The target is the bacterial spore protein SP21.

Target sequence: MRYRRLTYTYTVTTSLPPWETFARPSVPPTHAWRPDADVFETREAYTVIVDLAGVTEDEVELLLYPNALVVQGARRPPRQEADGVYHVAGIRYGPFRLEVGFASAVVAERVTAHLERGMLRIELPKVGGAR

Starting antibody Fv, numbered sequentially along each chain: VH: EVKLHQSGAELVNPGASVKISCKAPGYNQKKSKIEWVKQRPGHGLEWIGEINIKNGKTNYNEKFKDKATFTADTSSNTAYMQLSSLTSDDSAVYYCAKLPIRYWGQGTTVTVSS VL: DIELTQSPSSMYASLGERVTITCKASQDIIQFINWFQQKPGKSPKTLIYHASMLMDGVPSRFSGSGSGQDYSLIISSLEFEDMGIYYCLQNAYYPFTFGGGTKLELK

Folding the sequences together gives this model.
Amino acid sequence: MRYRRLTYTYTVTTSLPPWETFARPSVPPTHAWRPDADVFETREAYTVIVDLAGVTEDEVELLLYPNALVVQGARRPPRQEADGVYHVAGIRYGPFRLEVGFASAVVAERVTAHLERGMLRIELPKVGGAR
Amino acid sequence: EVKLHQSGAELVNPGASVKISCKAPGYNQKKSKIEWVKQRPGHGLEWIGEINIKNGKTNYNEKFKDKATFTADTSSNTAYMQLSSLTSDDSAVYYCAKLPIRYWGQGTTVTVSS
Amino acid sequence: DIELTQSPSSMYASLGERVTITCKASQDIIQFINWFQQKPGKSPKTLIYHASMLMDGVPSRFSGSGSGQDYSLIISSLEFEDMGIYYCLQNAYYPFTFGGGTKLELK
């Protein structure tokens, strides 16, 4: 298995076979939750927007493959008083993982990402895109 | 690979203070938290606390809040821990760690003389 | 504070054996567990984070599993270089806390 682990400020230099023929990217966490995300495409690029409210820069990892992106990390629960009770406990905490496949290969070394106000925005220029 | 460089071993008198540095020369300035850990023979590992180098925010283990003080220099990507009012119980190896306790420094041995 | 009970405190094992070390938390830590190896005179080396994620450069014979309060580190086939002390750490809730350690020695 071959992949490029990216930290939040990303440098990528790997070219790999298409996702469906790749053995597998990595063994996922046993009970990872899946964040909500949008994938937007133009002729030149993909934009992936991931809802990671409450997640800090230290907790996000990106793994980039030629035709796929893995967003993984963890969301830490808030501190609560020991004698309190939840009436509703709907927020997911702990390790998370999102896999996004692309029809077109991306230019790994031009991928950028930033996390702002809990939203992770990732720009992935396509191979052979304009310019 | 992330590498953390700590300052060298210290031999100090009881009642004195010591300041340990942890430099993270790396490409990723956005991964900003440094954890501090104490290890004594026979007492295992203890988390002292953490500092965010970028914004200066700290979290201290209550056990150490009157013993340890964290500071940072953002321009050099360096965290500091000052230990005050040293006693023999403070003789230990002190580690820094980054990317919440995934990468470790080489350790700094502090020996408090009797 | 969350207590981590690590078992066993020490063990002997033969080369090629499967080794399992457990860590039980006093409450649900939602897979916020890390495993470290420490050799004499050396700094700790992180093997696993987020319960099951293998650090780069760690041999694939190491694996982690678990959820809730119960977690395990597994060495599928013990090697000479695996001798040392193993620790778990929870980083779900402040203060972060360590298990007591497991000393792994050759039989």

All structures and binding effects here are computed predictions, with no experimental measurement behind them.

## Variant 1

Problem: How does VL Y49L/D56S, in the framework and CDR-L2, compare with the starting design?

Solution: Predicted affinity is far lower. In the starting design, VL Y49 hydrogen-bonds to target R5 and E61, and VL D56 forms a salt bridge with R5. The variant cannot be placed reliably, so its contacts are unknown. Removing the hydroxyl and the charge plausibly costs these polar links.

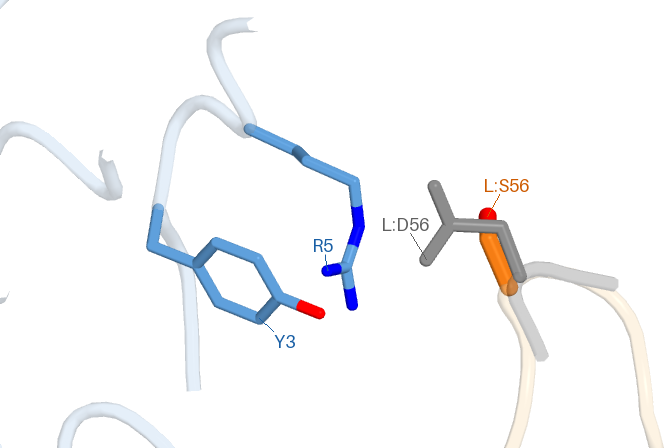
VL D56S overlaid on the earlier pose near target Y3 and R5, with the old side chain gray, the new one orange and target residues blue. Throughout, dashed lines are the polar contacts of just the one model drawn; the text counts only contacts that most of the models share.

## Variant 2

Problem: What does VL Y93F/F96L do in CDR-L3?

Solution: It is expected to be a weaker binder than the start. VL Y93 rests against target P77, while VL F96 only grazes target R76. The variant's binding position is uncertain, and these modest contacts do not reveal whether the lost hydroxyl or the lost ring matters.

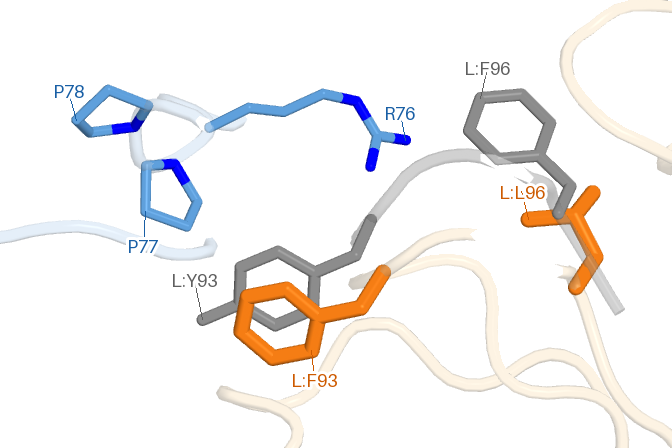
VL Y93F/F96L with target R76, P77 and P78.

## Variant 3

Problem: What follows from VH S32N/VL N91S, in CDR-H1 and CDR-L3?

Solution: Predicted affinity is about the same, and the start remains the running best. VL S91 keeps the backbone hydrogen bond to target R76, which needs no particular side chain. VH N32 loses serine's backbone bond to target D58. The binder shifts, parting VL F32 from target P77 and VL D56 from target R5, so these contacts appear dispensable here.

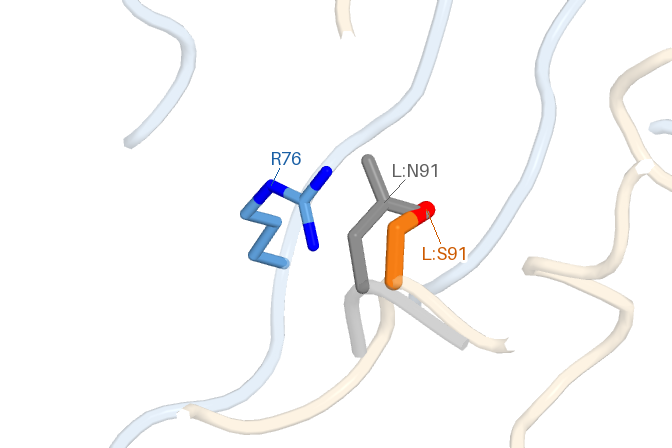
VL N91S beside target R76.

## Variant 4

Problem: How does VL Q31M/S52V, in CDR-L1 and CDR-L2, fare?

Solution: The model expects a weaker binder. VL M31 still lies against target H31 and P95, but cannot make glutamine's hydrogen bond to the H31 backbone. VL V52 loses serine's faint contact with target P28 to T30, and VL I30 leaves target G94. Replacing polar groups with greasy ones may suit this edge poorly, though neither mutation is tested alone.

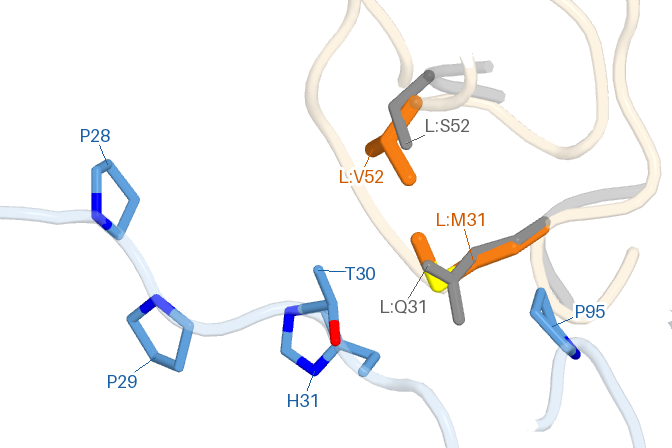
VL Q31M/S52V with target P28, P29, T30, H31 and P95.

## Variant 5

Problem: What is the effect of VH P100F/VL Y94Q, one mutation in each CDR3?

Solution: Predicted affinity is higher, and this becomes the running best. VH P100 only brushes target D58 and E59, whereas phenylalanine lies against E59 and R76. VL Q94 gives up tyrosine's marginal contact with target R79. The binder moves, losing contacts from VH K30 to target Y8 and VL F32 to target P77, along with the VL Y49 hydrogen bond to target E61. A ring covering the long E59 and R76 side chains is a likely source of the gain, but the pair is not separated.

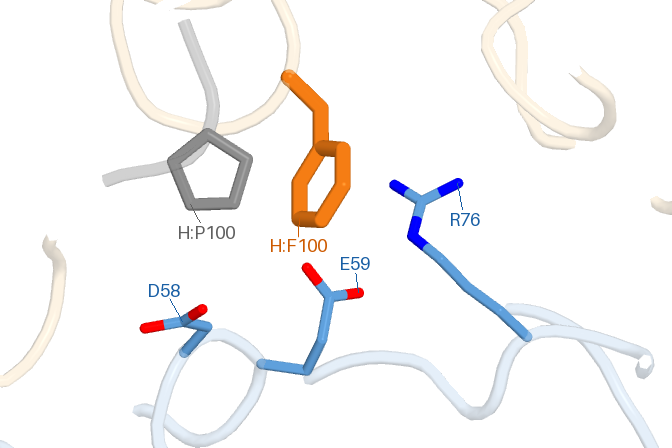
VH P100F with target D58, E59 and R76.

## Variant 6

Problem: Does VH Q29K, in CDR-H1, change anything?

Solution: Predicted affinity is essentially unchanged, so variant 5 stays the running best. Neither residue makes lasting contact with the target, which probably leaves the added charge without a partner.

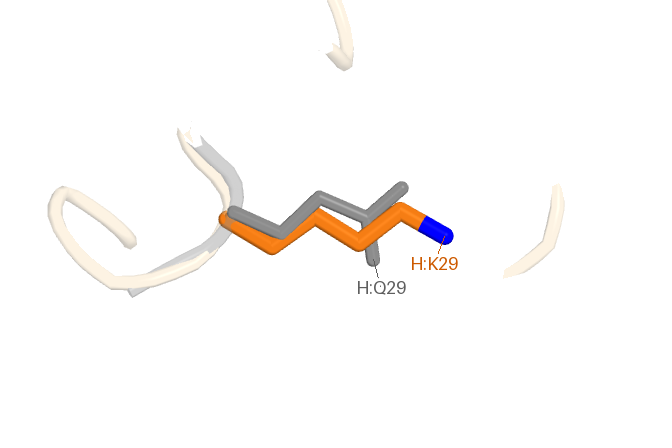
VH Q29K, with the old binder overlaid on the new pose and no target residue near enough to draw.

## Variant 7

Problem: How does VL F32G/Y49E, in CDR-L1 and the framework, compare with the running best?

Solution: It is expected to be a far weaker binder, with no dependable binding position. In the running best, VL F32 covers target A74, R75, R76 and G94, and VL Y49 lightly touches target E61 and Q72. Glycine removes a broad packing surface, and glutamate may be repelled by E61. Either could contribute.

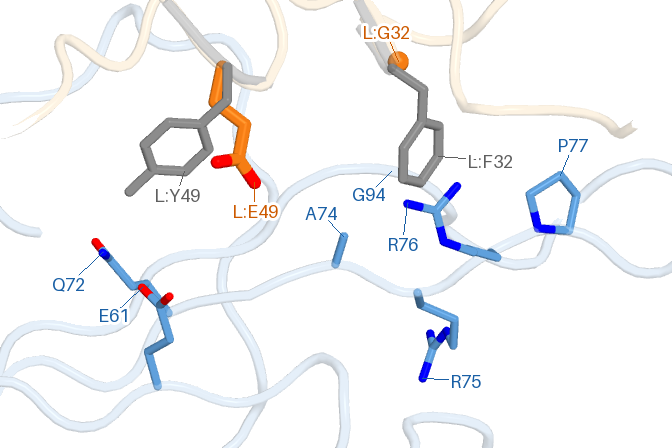
VL F32G/Y49E overlaid on the earlier pose, with target E61, Q72, A74 to P77 and G94.

## Variant 8

Problem: What comes of placing aspartates in CDR-L3 with VL N91D/Y93D?

Solution: Predicted affinity stays about level, and the pair is not kept. VL D91 retains the backbone bond to target R76 and adds a salt bridge to it. VL D93 trades packing against target P77 for a salt bridge with R79. As the binder shifts, VL Q94 gains a backbone bond to target R79, while VL Q31 loses its bond to target H31. The charge pairs may only repay the lost contacts and the cost of shedding water.

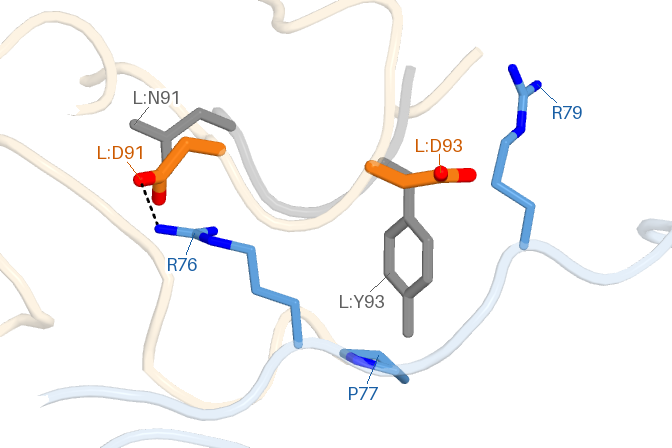
VL N91D/Y93D with target R76, P77 and R79.

## Variant 9

Problem: What happens with VH N28Q/R102F, in CDR-H1 and CDR-H3?

Solution: Predicted affinity is much lower, and the model finds no trustworthy placement. In the running best, VH N28 merely skims target Y3, but VH R102 forms a salt bridge with target E61. Phenylalanine cannot pair with that carboxylate, making it the likelier, though unproven, cause.

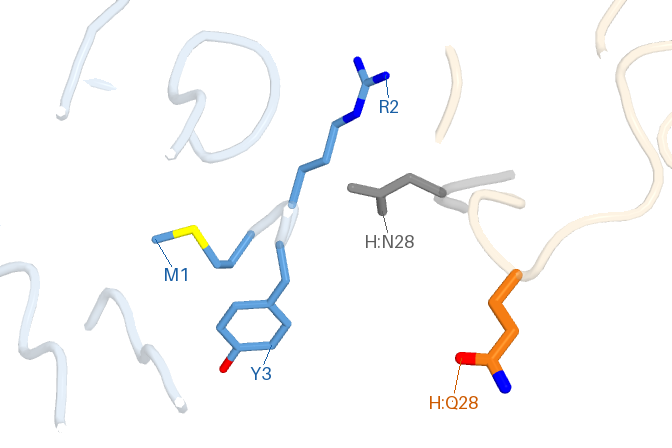
VH N28Q overlaid on the earlier pose near target M1, R2 and Y3.

## Variant 10

Problem: How does VH R102K/VL Y49F, in CDR-H3 and the framework, fare?

Solution: A weaker binder is predicted. VH K102 preserves the salt bridge with target E61, and VL F49 still grazes E61 but no longer Q72, in a shifted pose. The contacts change too little to explain the loss clearly. Arginine's broader hydrogen-bonding group or tyrosine's hydroxyl may matter.

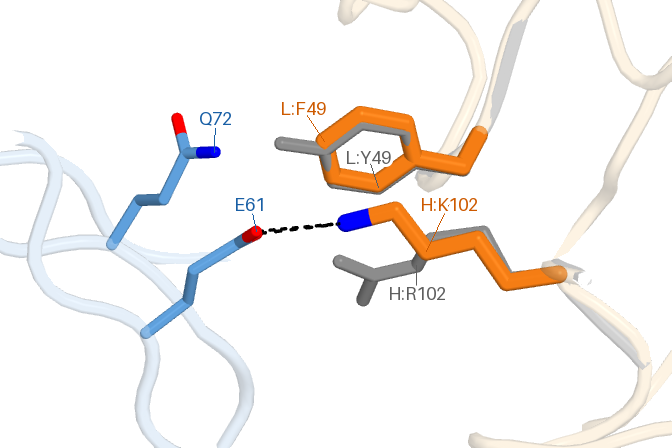
VH R102K/VL Y49F near target E61 and Q72, with the old binder overlaid on the new pose.

## Variant 11

Problem: What does VL M53F do in CDR-L2?

Solution: This is expected to be a stronger binder and becomes the running best. Methionine hardly reaches target T30 and Q72, whereas phenylalanine sits against Q72 and P95. The binder shifts, restoring packing and hydrogen bonding between VL Y49 and target E61, while VH K31 loses its bonds to the backbone of target E57 and V60. The gain belongs to this single mutation, probably because a flat, rigid ring fits the strand surface well.

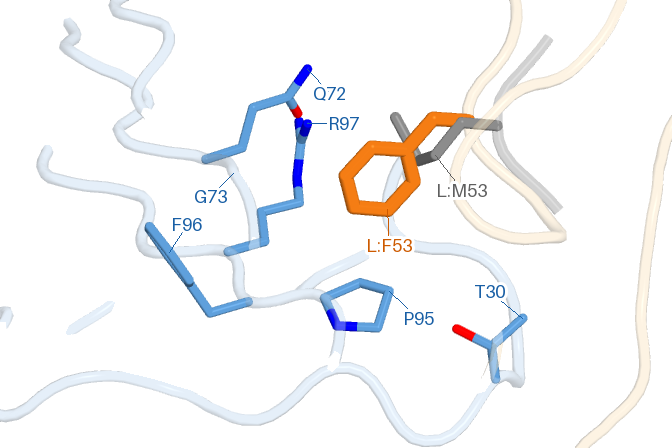
VL M53F with target T30, Q72, G73, P95, F96 and R97.

## Variant 12

Problem: What results from VL Q31L/A92E, in CDR-L1 and CDR-L3?

Solution: Predicted affinity hardly moves, leaving variant 11 the running best. VL L31 lies against target H31 and P95 as glutamine does. VL E92 makes a backbone bond to target R76, which alanine only grazes, and VL D56 gains a hydrogen bond to target Y3. However, VL Y49 loses its hold on target E61 and VL S67 leaves target H31, so gains and losses may cancel.

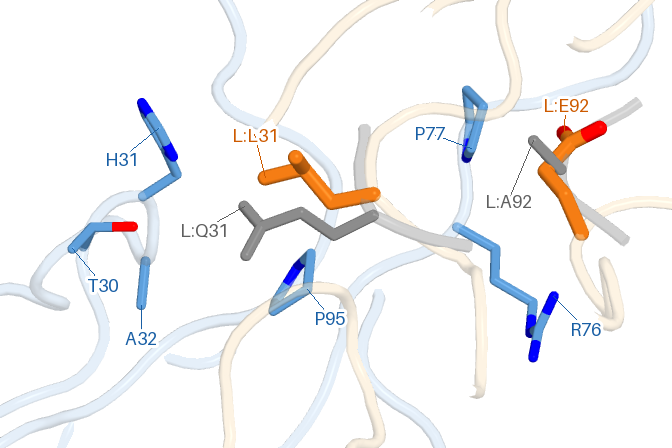
VL Q31L/A92E with target T30, H31, A32, R76, P77 and P95.

## Variant 13

Problem: At the same positions, how does VL Q31G/A92L compare?

Solution: Predicted affinity is higher, making this the running best. VL G31 gives up contact with target H31 and scarcely touches P95. VL L92 reaches target P77, and VL Y93 moves from P77 to R79. Leucine's nonpolar side chain plausibly suits the proline ring, although glycine may also help by giving the loop freedom.

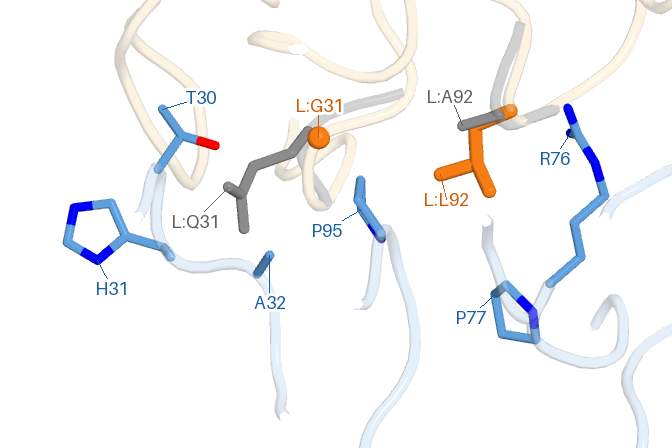
VL Q31G/A92L with target T30, H31, A32, R76, P77 and P95.

## Variant 14

Problem: What does adding a hydroxyl with VL F32Y do in CDR-L1?

Solution: The variant is expected to be a weaker binder and is not kept. Tyrosine retains phenylalanine's packing against target A74, R76 and G94, and adds hydrogen bonds to E59 and the backbone of R75 and R76. VL I30 also regains target G94, and VL L92 gains a backbone bond to target R76. These contacts do not explain the loss, though burying the hydroxyl may cost more than its bonds return.

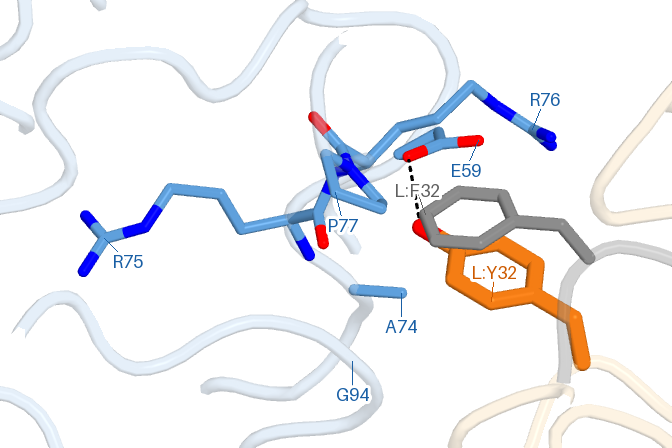
VL F32Y with target E59, A74 to P77 and G94.

## What SP21 wants from a binder

The best design is variant 13, which carries VH P100F and VL Q31G/M53F/A92L/Y94Q. Its modelled interface is confident, and its predicted affinity is far higher than the start's.

Final sequence: VH: EVKLHQSGAELVNPGASVKISCKAPGYNQKKSKIEWVKQRPGHGLEWIGEINIKNGKTNYNEKFKDKATFTADTSSNTAYMQLSSLTSDDSAVYYCAKLFIRYWGQGTTVTVSS VL: DIELTQSPSSMYASLGERVTITCKASQDIIGFINWFQQKPGKSPKTLIYHASFLMDGVPSRFSGSGSGQDYSLIISSLEFEDMGIYYCLQNLYQPFTFGGGTKLELK

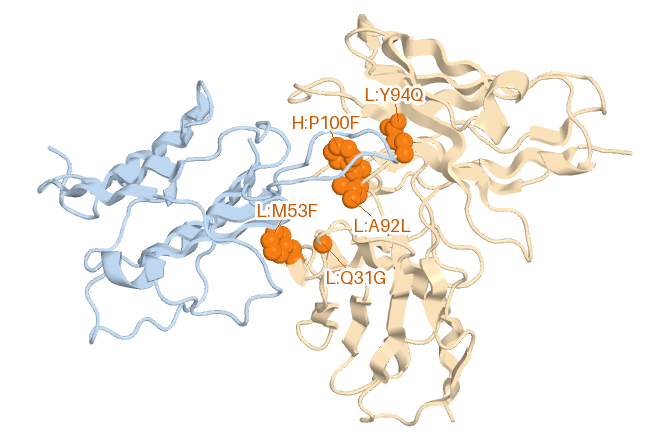
The final complex, with the target pale blue, the binder pale orange and side chains that differ from the start as orange spheres.

The predictions favor aromatic and nonpolar packing on the target's strands and adjoining loops. The clearest choices are phenylalanine at VL 53, against target Q72, G73 and P95, and at VL 32, against target A74, R76 and G94. With support only from paired mutations, they also favor VH F100 against target E59 and R76, and VL L92 against target P77.

Around target E61, the predictions favor keeping VH R102 for its salt bridge, despite nearby target R2, and VL Y49 for its ring and hydroxyl. Every variant replacing either has lower predicted affinity, though each carries a second mutation. In the final model, VH K30 and VL D56 add salt bridges to target E57 and R4, and VL S52 hydrogen-bonds to target T30.

The predictions argue against tyrosine at VL 32 and against stripping the rings from VL 32 and 49 together. Extra polar contacts are no guarantee of a gain, since the acidic CDR-L3 variants leave predicted affinity about where it was.